# Designing a minibinder for UDP-3-O-acylglucosamine N-acyltransferase

The target is UDP-3-O-acylglucosamine N-acyltransferase from Bacteroidota.

Target sequence: MIGDDVIIHSNTVIGADAFYFKRRPEGYDKMVSCGRVIIHDRVEIGASCTIDKGVSGDTQIGVGTKLDNHIHVGHDTVIGRNCLFAAQVGIAGVVVVEDDVILWGQVGVQKDLVIGKGAVVLGQSGIAKSLEGGITYFGSPVREAREKMKELAMVKRLPELIKILDETNS

Starting binder: GSSRKELLERYELNTKNDNEAFRFIAKLAQELWIDFYLIDAEIDDDDDDDELILYFVGKKYDFVVIMTKDKLRVKIYKNN

Modelled complex:
Amino acid sequence: MIGDDVIIHSNTVIGADAFYFKRRPEGYDKMVSCGRVIIHDRVEIGASCTIDKGVSGDTQIGVGTKLDNHIHVGHDTVIGRNCLFAAQVGIAGVVVVEDDVILWGQVGVQKDLVIGKGAVVLGQSGIAKSLEGGITYFGSPVREAREKMKELAMVKRLPELIKILDETNS
Amino acid sequence: GSSRKELLERYELNTKNDNEAFRFIAKLAQELWIDFYLIDAEIDDDDDDDELILYFVGKKYDFVVIMTKDKLRVKIYKNN
């Protein structure tokens, strides 16, 4: 189901099967995907995206949300309103992305998580736990961005600190 | 030493909210049609007001973001 004023660019696939298999003694059996994809009004989706349908529910992209190129939206994921996802974001199945979330390029989201309203996740970050809204995150796995960036800055000072300790202990 | 990078633009935002600061940076990058990535971080930890300096690079521009507890400054330079 596609709402009004929706733009979908070339080579984007809507309604691919969920990545859902059950292990049996002889290998993997494919489980049937019976759900839908619902794209609400004013959504724009870039080129070469893959939007899986739900297993028994619906994969949804909320009003006004914009997706760049090469984005994967896994089965039964619900994306809220006015989100912005940059290129090569990968979202696994059964994720809830609340309203106004910004995911920068090459962000990965594990399955069965909630990303709170207004969260910002900086590029090349990996989300392995649900995120409180209104906070900016960075890293893989993510941390609050300021804390992670301070950590990176302090690690560069480690040689200086070791030199000071050596001089103090001699 | 060669000539210093050309400063093209600077922005300032008074805020105590890091998320608001990073949303401002995101909006700015979108309006300028610039992809950029964090490549380095520095901290200038004086008394009680740490200054976090973030270095982002893009295709044609570099961004230097300077954050304190209550202010965000963004400087945009043309790449060498």

All structures and binding effects here are model predictions, so experiments could show something different.

1. The first variant swaps D to V at position 18 and R to Y at position 23, both in the binder's first helix. D18 forms a salt bridge with target R146, while R23 hydrogen-bonds to the target backbone at D100 and G118 and rests against I102 and V120. Can it out-bind the starting design, our initial baseline? Result: no, it is predicted to fall far short. No reliable binding pose emerges. Both swaps remove charged anchors, and either loss could be responsible.

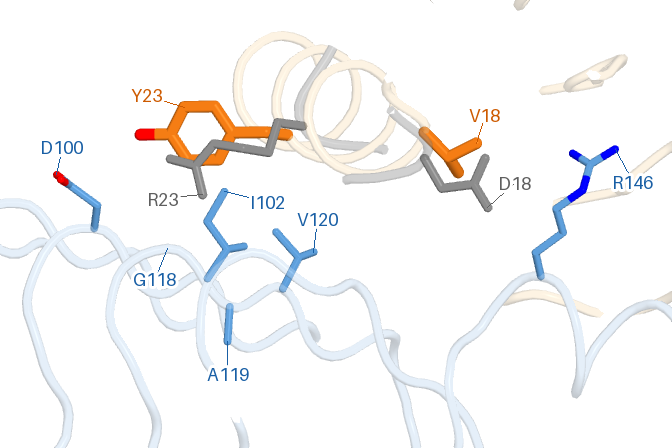
The swaps D to V at position 18 and R to Y at position 23 near target D100, G118 and R146, with old side chains gray, new ones orange and target residues blue. Here and below, any dashes link polar atoms that lie close in one sampled model; a bond that most other predictions lack is treated as absent in the text.

2. Next come D to W at position 18, N to W at position 19 and E to I at position 42. D18 and E42 pair with target R146 and K156, and N19 hydrogen-bonds to target G118, I135 and T136. What does this do to the interaction? Result: it loosens sharply in the prediction. The complex cannot be modelled with confidence, perhaps because bulky, greasy side chains cannot replace these polar links.

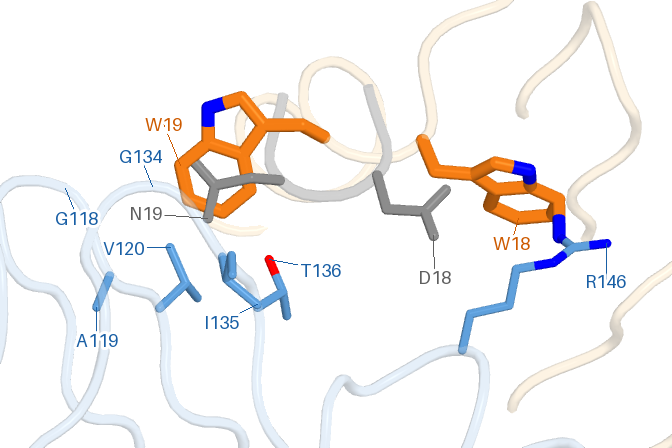
D to W at position 18 and N to W at position 19, with target G118, I135, T136 and R146.

3. This variant swaps I to V at position 43, where the binder's second strand lies against target K150 and A153. Is it predicted to improve on the baseline? Result: no, they are roughly equal. Valine reaches the same residues, so isoleucine's extra carbon seems dispensable.

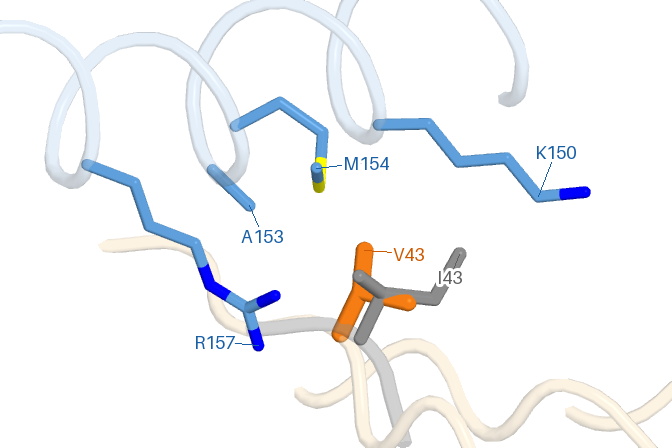
I to V at position 43, beside target K150 and A153.

4. Swapping D to I at position 18 and E to H at position 42 replaces the acids that pair with target R146 and K156. Can this variant beat the baseline? Result: no, its predicted binding is much weaker. It finds no convincing pose. Losing charge attraction to the target's basic helix is a plausible cause, though the swaps cannot be separated.

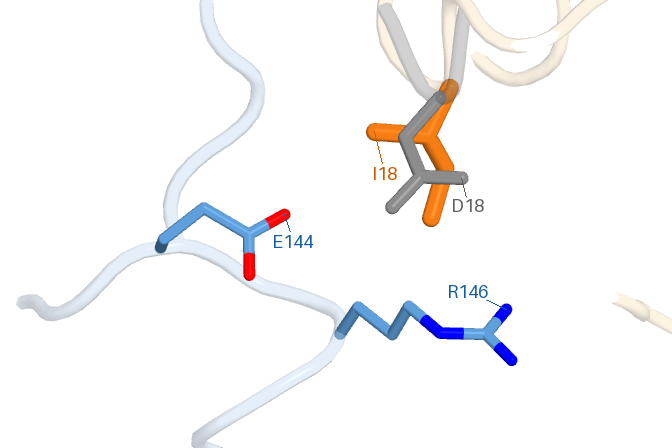
D to I at position 18, near target E144 and R146.

5. On the second strand, D40 forms a salt bridge with target K156. What does D to Y at position 40 do to the interaction? Result: nothing notable; predicted binding holds. The tyrosine lies against K156, while the backbone hydrogen bond from binder A41 to that lysine disappears. The new packing may offset the lost polar contacts.

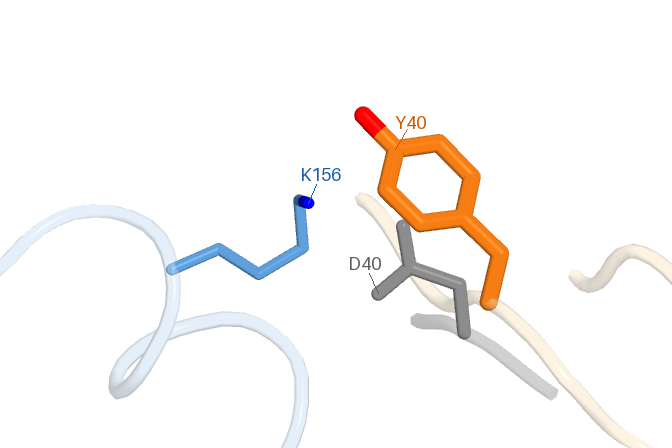
D to Y at position 40, with target K156.

6. In the first helix, F22 nestles against target L122, T136 and M149. Is F to W at position 22 expected to be an improvement? Result: yes, and it becomes the baseline. Tryptophan keeps those contacts and also reaches target W104, although binder D18 stops packing against R146. The larger ring probably fills this mostly hydrophobic patch better.

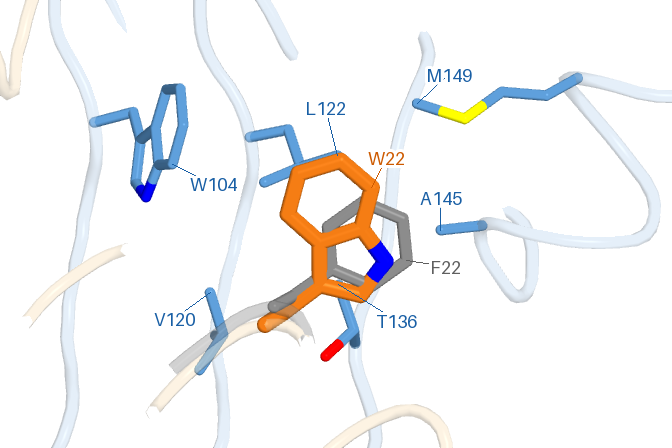
F to W at position 22, among target W104, L122, T136 and M149.

7. This variant combines A to Y at position 26, I to W at position 34 and E to W at position 42. A26 touches target I102, I34 sits in a loop without steady target contact, and E42 only grazes target A153 and K156. Can it out-bind the baseline? Result: no, it is predicted to fall short. Y26 adds target L84 and W104, the tryptophans gain nothing, and binder D45 loses its salt bridge to target R157. The added bulk may shift the binder's fit.

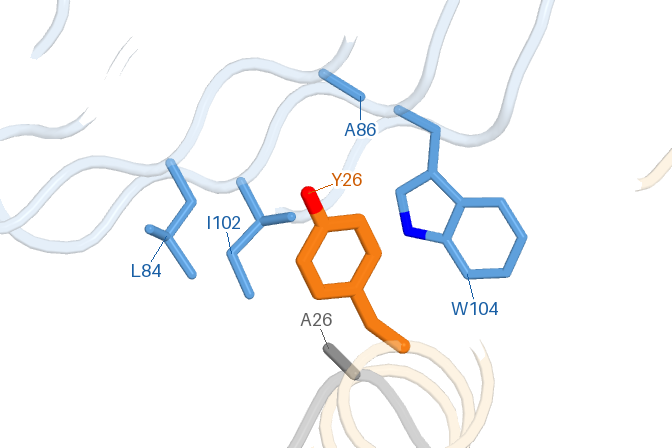
A to Y at position 26, with target L84, I102 and W104.

8. Here the swaps are W to G at position 33 and A to V at position 41. Loop residue W33 has no lasting target contact, while A41 touches target A153 and hydrogen-bonds through its backbone to K156. What happens to the interaction? Result: it tightens in the model, and both swaps carry forward. V41 keeps those contacts and adds target M149, and binder M67 now meets target R146. Valine suits a strand and may fill more space, but the glycine could also help.

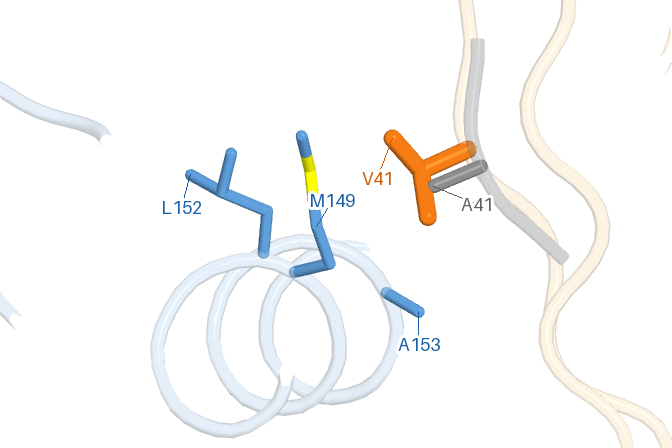
A to V at position 41, against target M149, L152 and A153.

9. Next are D to G at position 40 and L to H at position 52. D40 pairs with target K156, and L52, on the third strand, rests on target M149 and K150. Is this a predicted improvement? Result: no, a step backward. G40 loses contact and H52 keeps only M149. Binder L38 and V41 also lose contacts, including V41's backbone hydrogen bond, despite gains at D18 and F36. Glycine may loosen the strand, or histidine may pack less well than leucine.

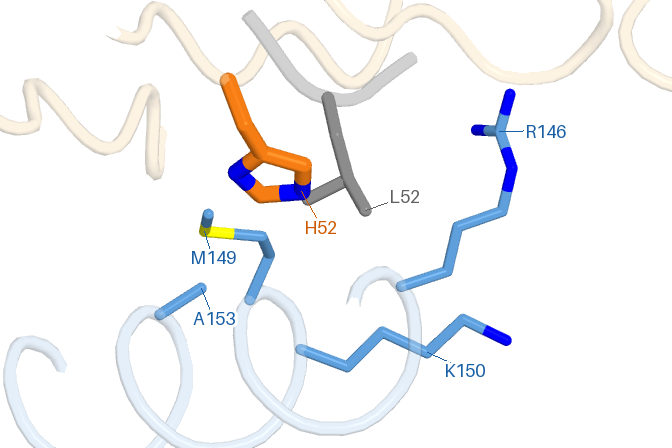
L to H at position 52, near target M149 and K150.

10. This variant swaps A to S at position 26 and I to D at position 39. In the current baseline, A26 touches target I102 and W104, while I39 makes no steady target contact. Can it bind better? Result: yes, the model says it can, and both swaps stay. S26 keeps the packing and adds a hydrogen bond to W104, while D39 stays off the target. That bond is a plausible source of the gain, though serine is not tested alone.

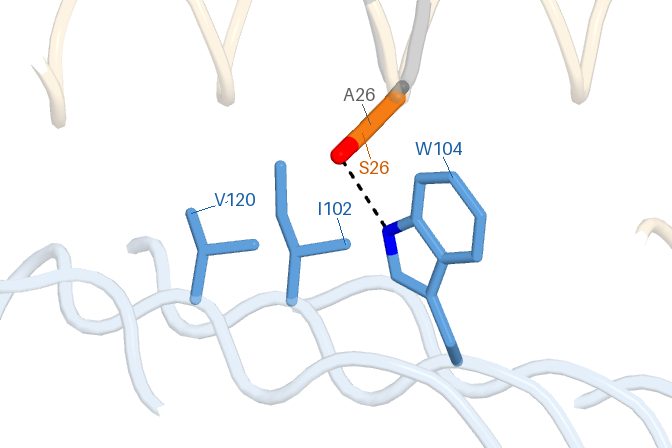
A to S at position 26, beside target I102 and W104.

11. Now D to K at position 18 joins E to K at position 42. D18 pairs with target R146 but also lies near the like-charged E144, and E42 only brushes target A153 and K156. What does reversing both charges do? Result: it greatly loosens the predicted interaction. K18 puts a positive charge beside R146, K42 loses contact, and binder N19 rearranges its hydrogen bonds. Trading attraction for repulsion at R146 is a likely contributor.

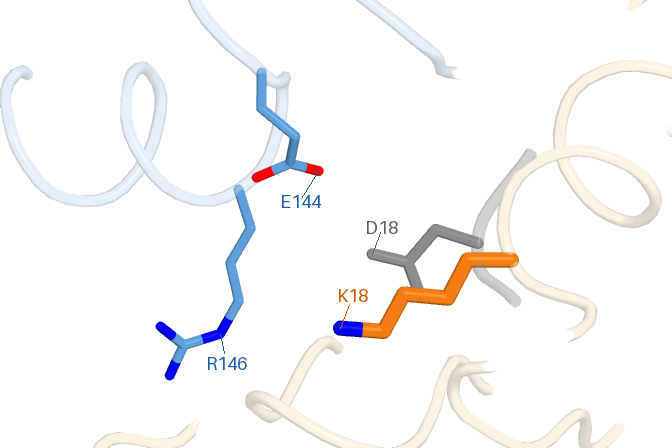
D to K at position 18, with target E144 and R146.

12. The swaps here are Y to N at position 37 and M to V at position 67. Y37 lies against target Q106 and Q124, and M67, on the fourth strand, against target R146. Does the model rate this an improvement? Result: no, a setback. V67 still touches R146, but N37 loses contact. Binder F36 gains target W104 while L38 lets go of M149. Asparagine is probably too short to cover the surface the ring did.

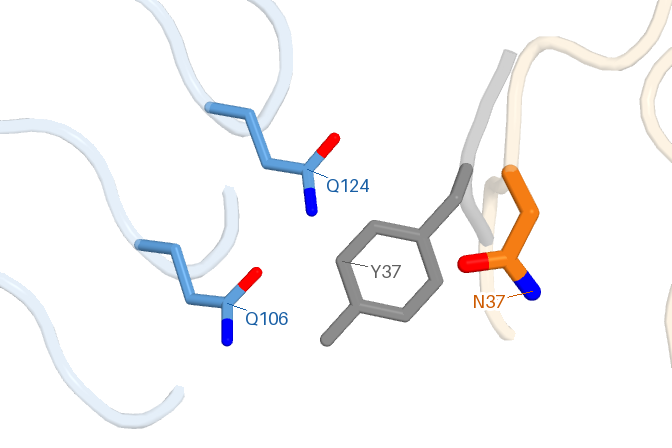
Y to N at position 37, near target Q106 and Q124.

13. This variant has N to L at position 19, S to M at position 26 and D to Q at position 45. N19 hydrogen-bonds to target G118, I135 and T136, S26 to target W104, and D45 forms a salt bridge with target R157. Can it outdo the baseline? Result: no, it is predicted to trail badly. No trustworthy pose appears. Each swap disrupts a polar link, so the blame cannot be assigned to one.

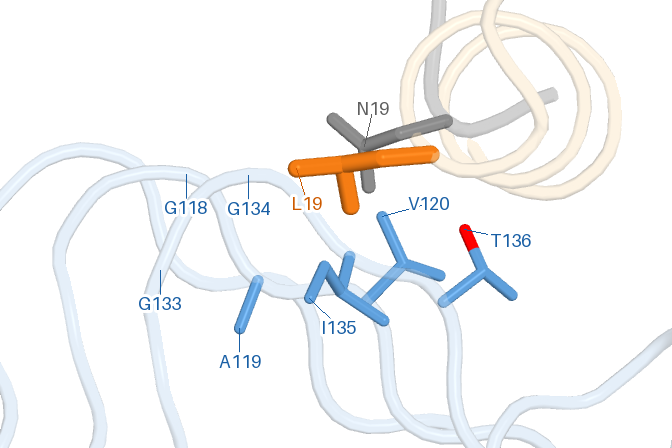
N to L at position 19, laid onto the baseline's pose near target G118, I135 and T136.

14. The swap I to V at position 43 returns, with I43 now touching target A153 and M154. What does it do in this setting? Result: little; the modelled interaction holds. V43 touches K150 and A153, nearby contacts reshuffle, and binder D45 loses its salt bridge to target R157. Either branched side chain seems adequate, and that bridge appears nonessential.

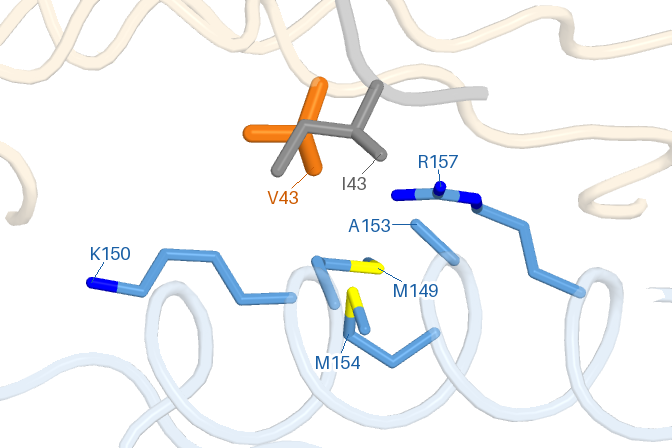
I to V at position 43, with target K150, A153 and M154.

15. Next come L to K at position 52 and K to D at position 69. L52 sits against target M149 and K150, while loop residue K69 only skims target R146. Is an improvement predicted? Result: no, a large step backward. The model cannot place the binder confidently. Lysine at 52 would bring positive charge to an already basic helix, a plausible problem, though D69 may contribute.

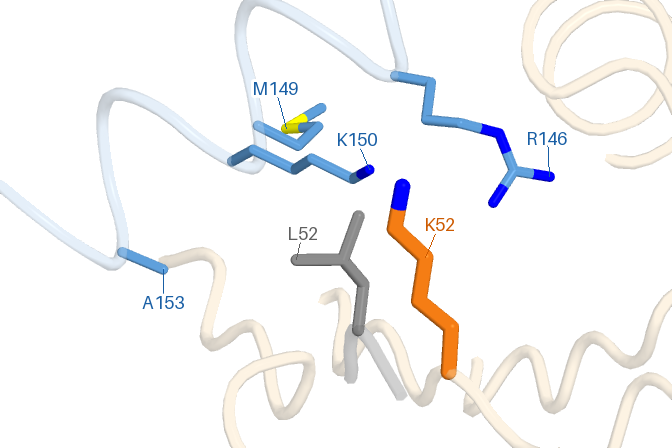
L to K at position 52, laid onto the baseline's pose near target R146, M149 and K150.

16. This variant combines K to Y at position 27, F to I at position 36 and L to Q at position 54. K27 and F36 only graze target I102 and W104 respectively, and L54 rests on target M149. Can it out-bind the baseline? Result: yes, in the prediction, and all three swaps carry forward. I36 settles against W104, Y27 remains marginal and Q54 keeps M149. Binder Y37 adds target G105 and G123, while M67 leaves R146. Better seating around positions 36 and 37 may explain the gain, but no swap is isolated.

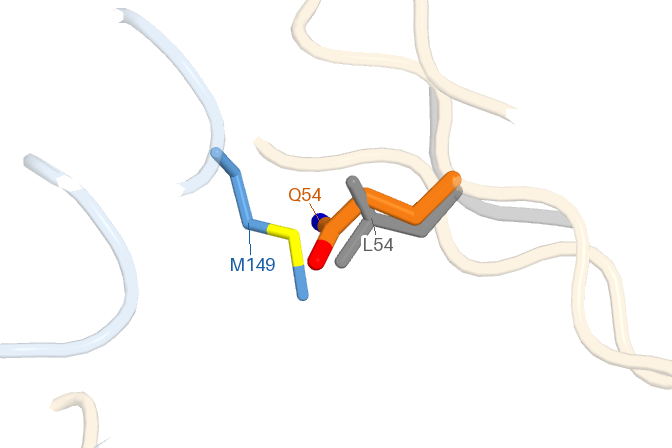
L to Q at position 54, beside target M149.

17. Binder S26 touches target I102 and W104 and hydrogen-bonds to the latter. What does S to I at position 26 do to the interaction? Result: it loosens the predicted interaction. Isoleucine touches both residues but cannot make the hydrogen bond. Binder I25 loses W104, and Y37 loses target Q106 and G123, suggesting that the larger side chain nudges its neighbours away.

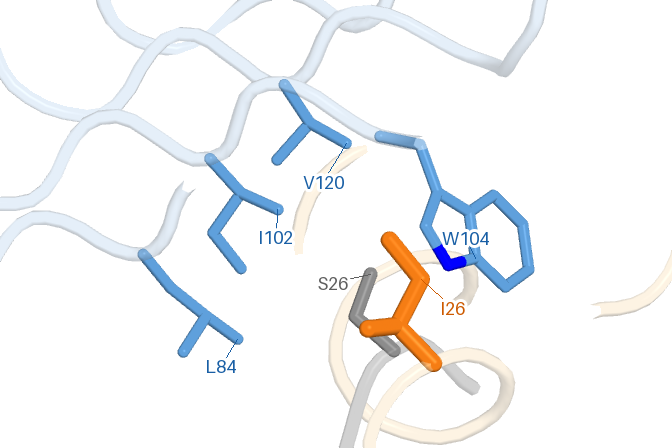
S to I at position 26, with target I102 and W104.

The best design is variant 16, which is predicted to bind far better than the start and has a confidently modelled interface. It carries W22, S26, Y27, G33, I36, D39, V41 and Q54.

Final binder: GSSRKELLERYELNTKNDNEAWRFISYLAQELGIDIYLDDVEIDDDDDDDELIQYFVGKKYDFVVIMTKDKLRVKIYKNN

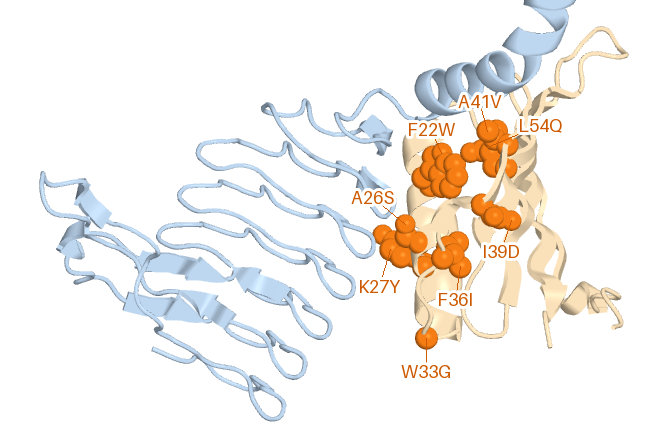
The final complex, with the target pale blue, the binder pale orange and side chains that differ from the start as orange spheres.

So what does this target want? The predictions favor polar anchors on the binder's first helix: an acid at 18 for target R146, asparagine at 19 for the G118 backbone and T136, and arginine at 23 for the D100 and G118 backbone. Every variant replacing one of these fares far worse, though always alongside other swaps.

Around target W104, the predictions favor tryptophan at binder position 22, the only gain traced to a single swap, and a small hydrogen-bonding serine at 26. The best design also has isoleucine at 36 against W104 and a tyrosine ring at 37 across target Q106 and Q124.

Along the target helix from R146 to R157, they favor hydrophobic binder residues: leucine at 38 and 52, valine at 41, and isoleucine or valine at 43. Position 40 accepts aspartate or tyrosine against target K156. The models suggest avoiding bulk at 26, lysine at 18 or 52 facing that basic helix, and shrinking the side chains at 37 or 40.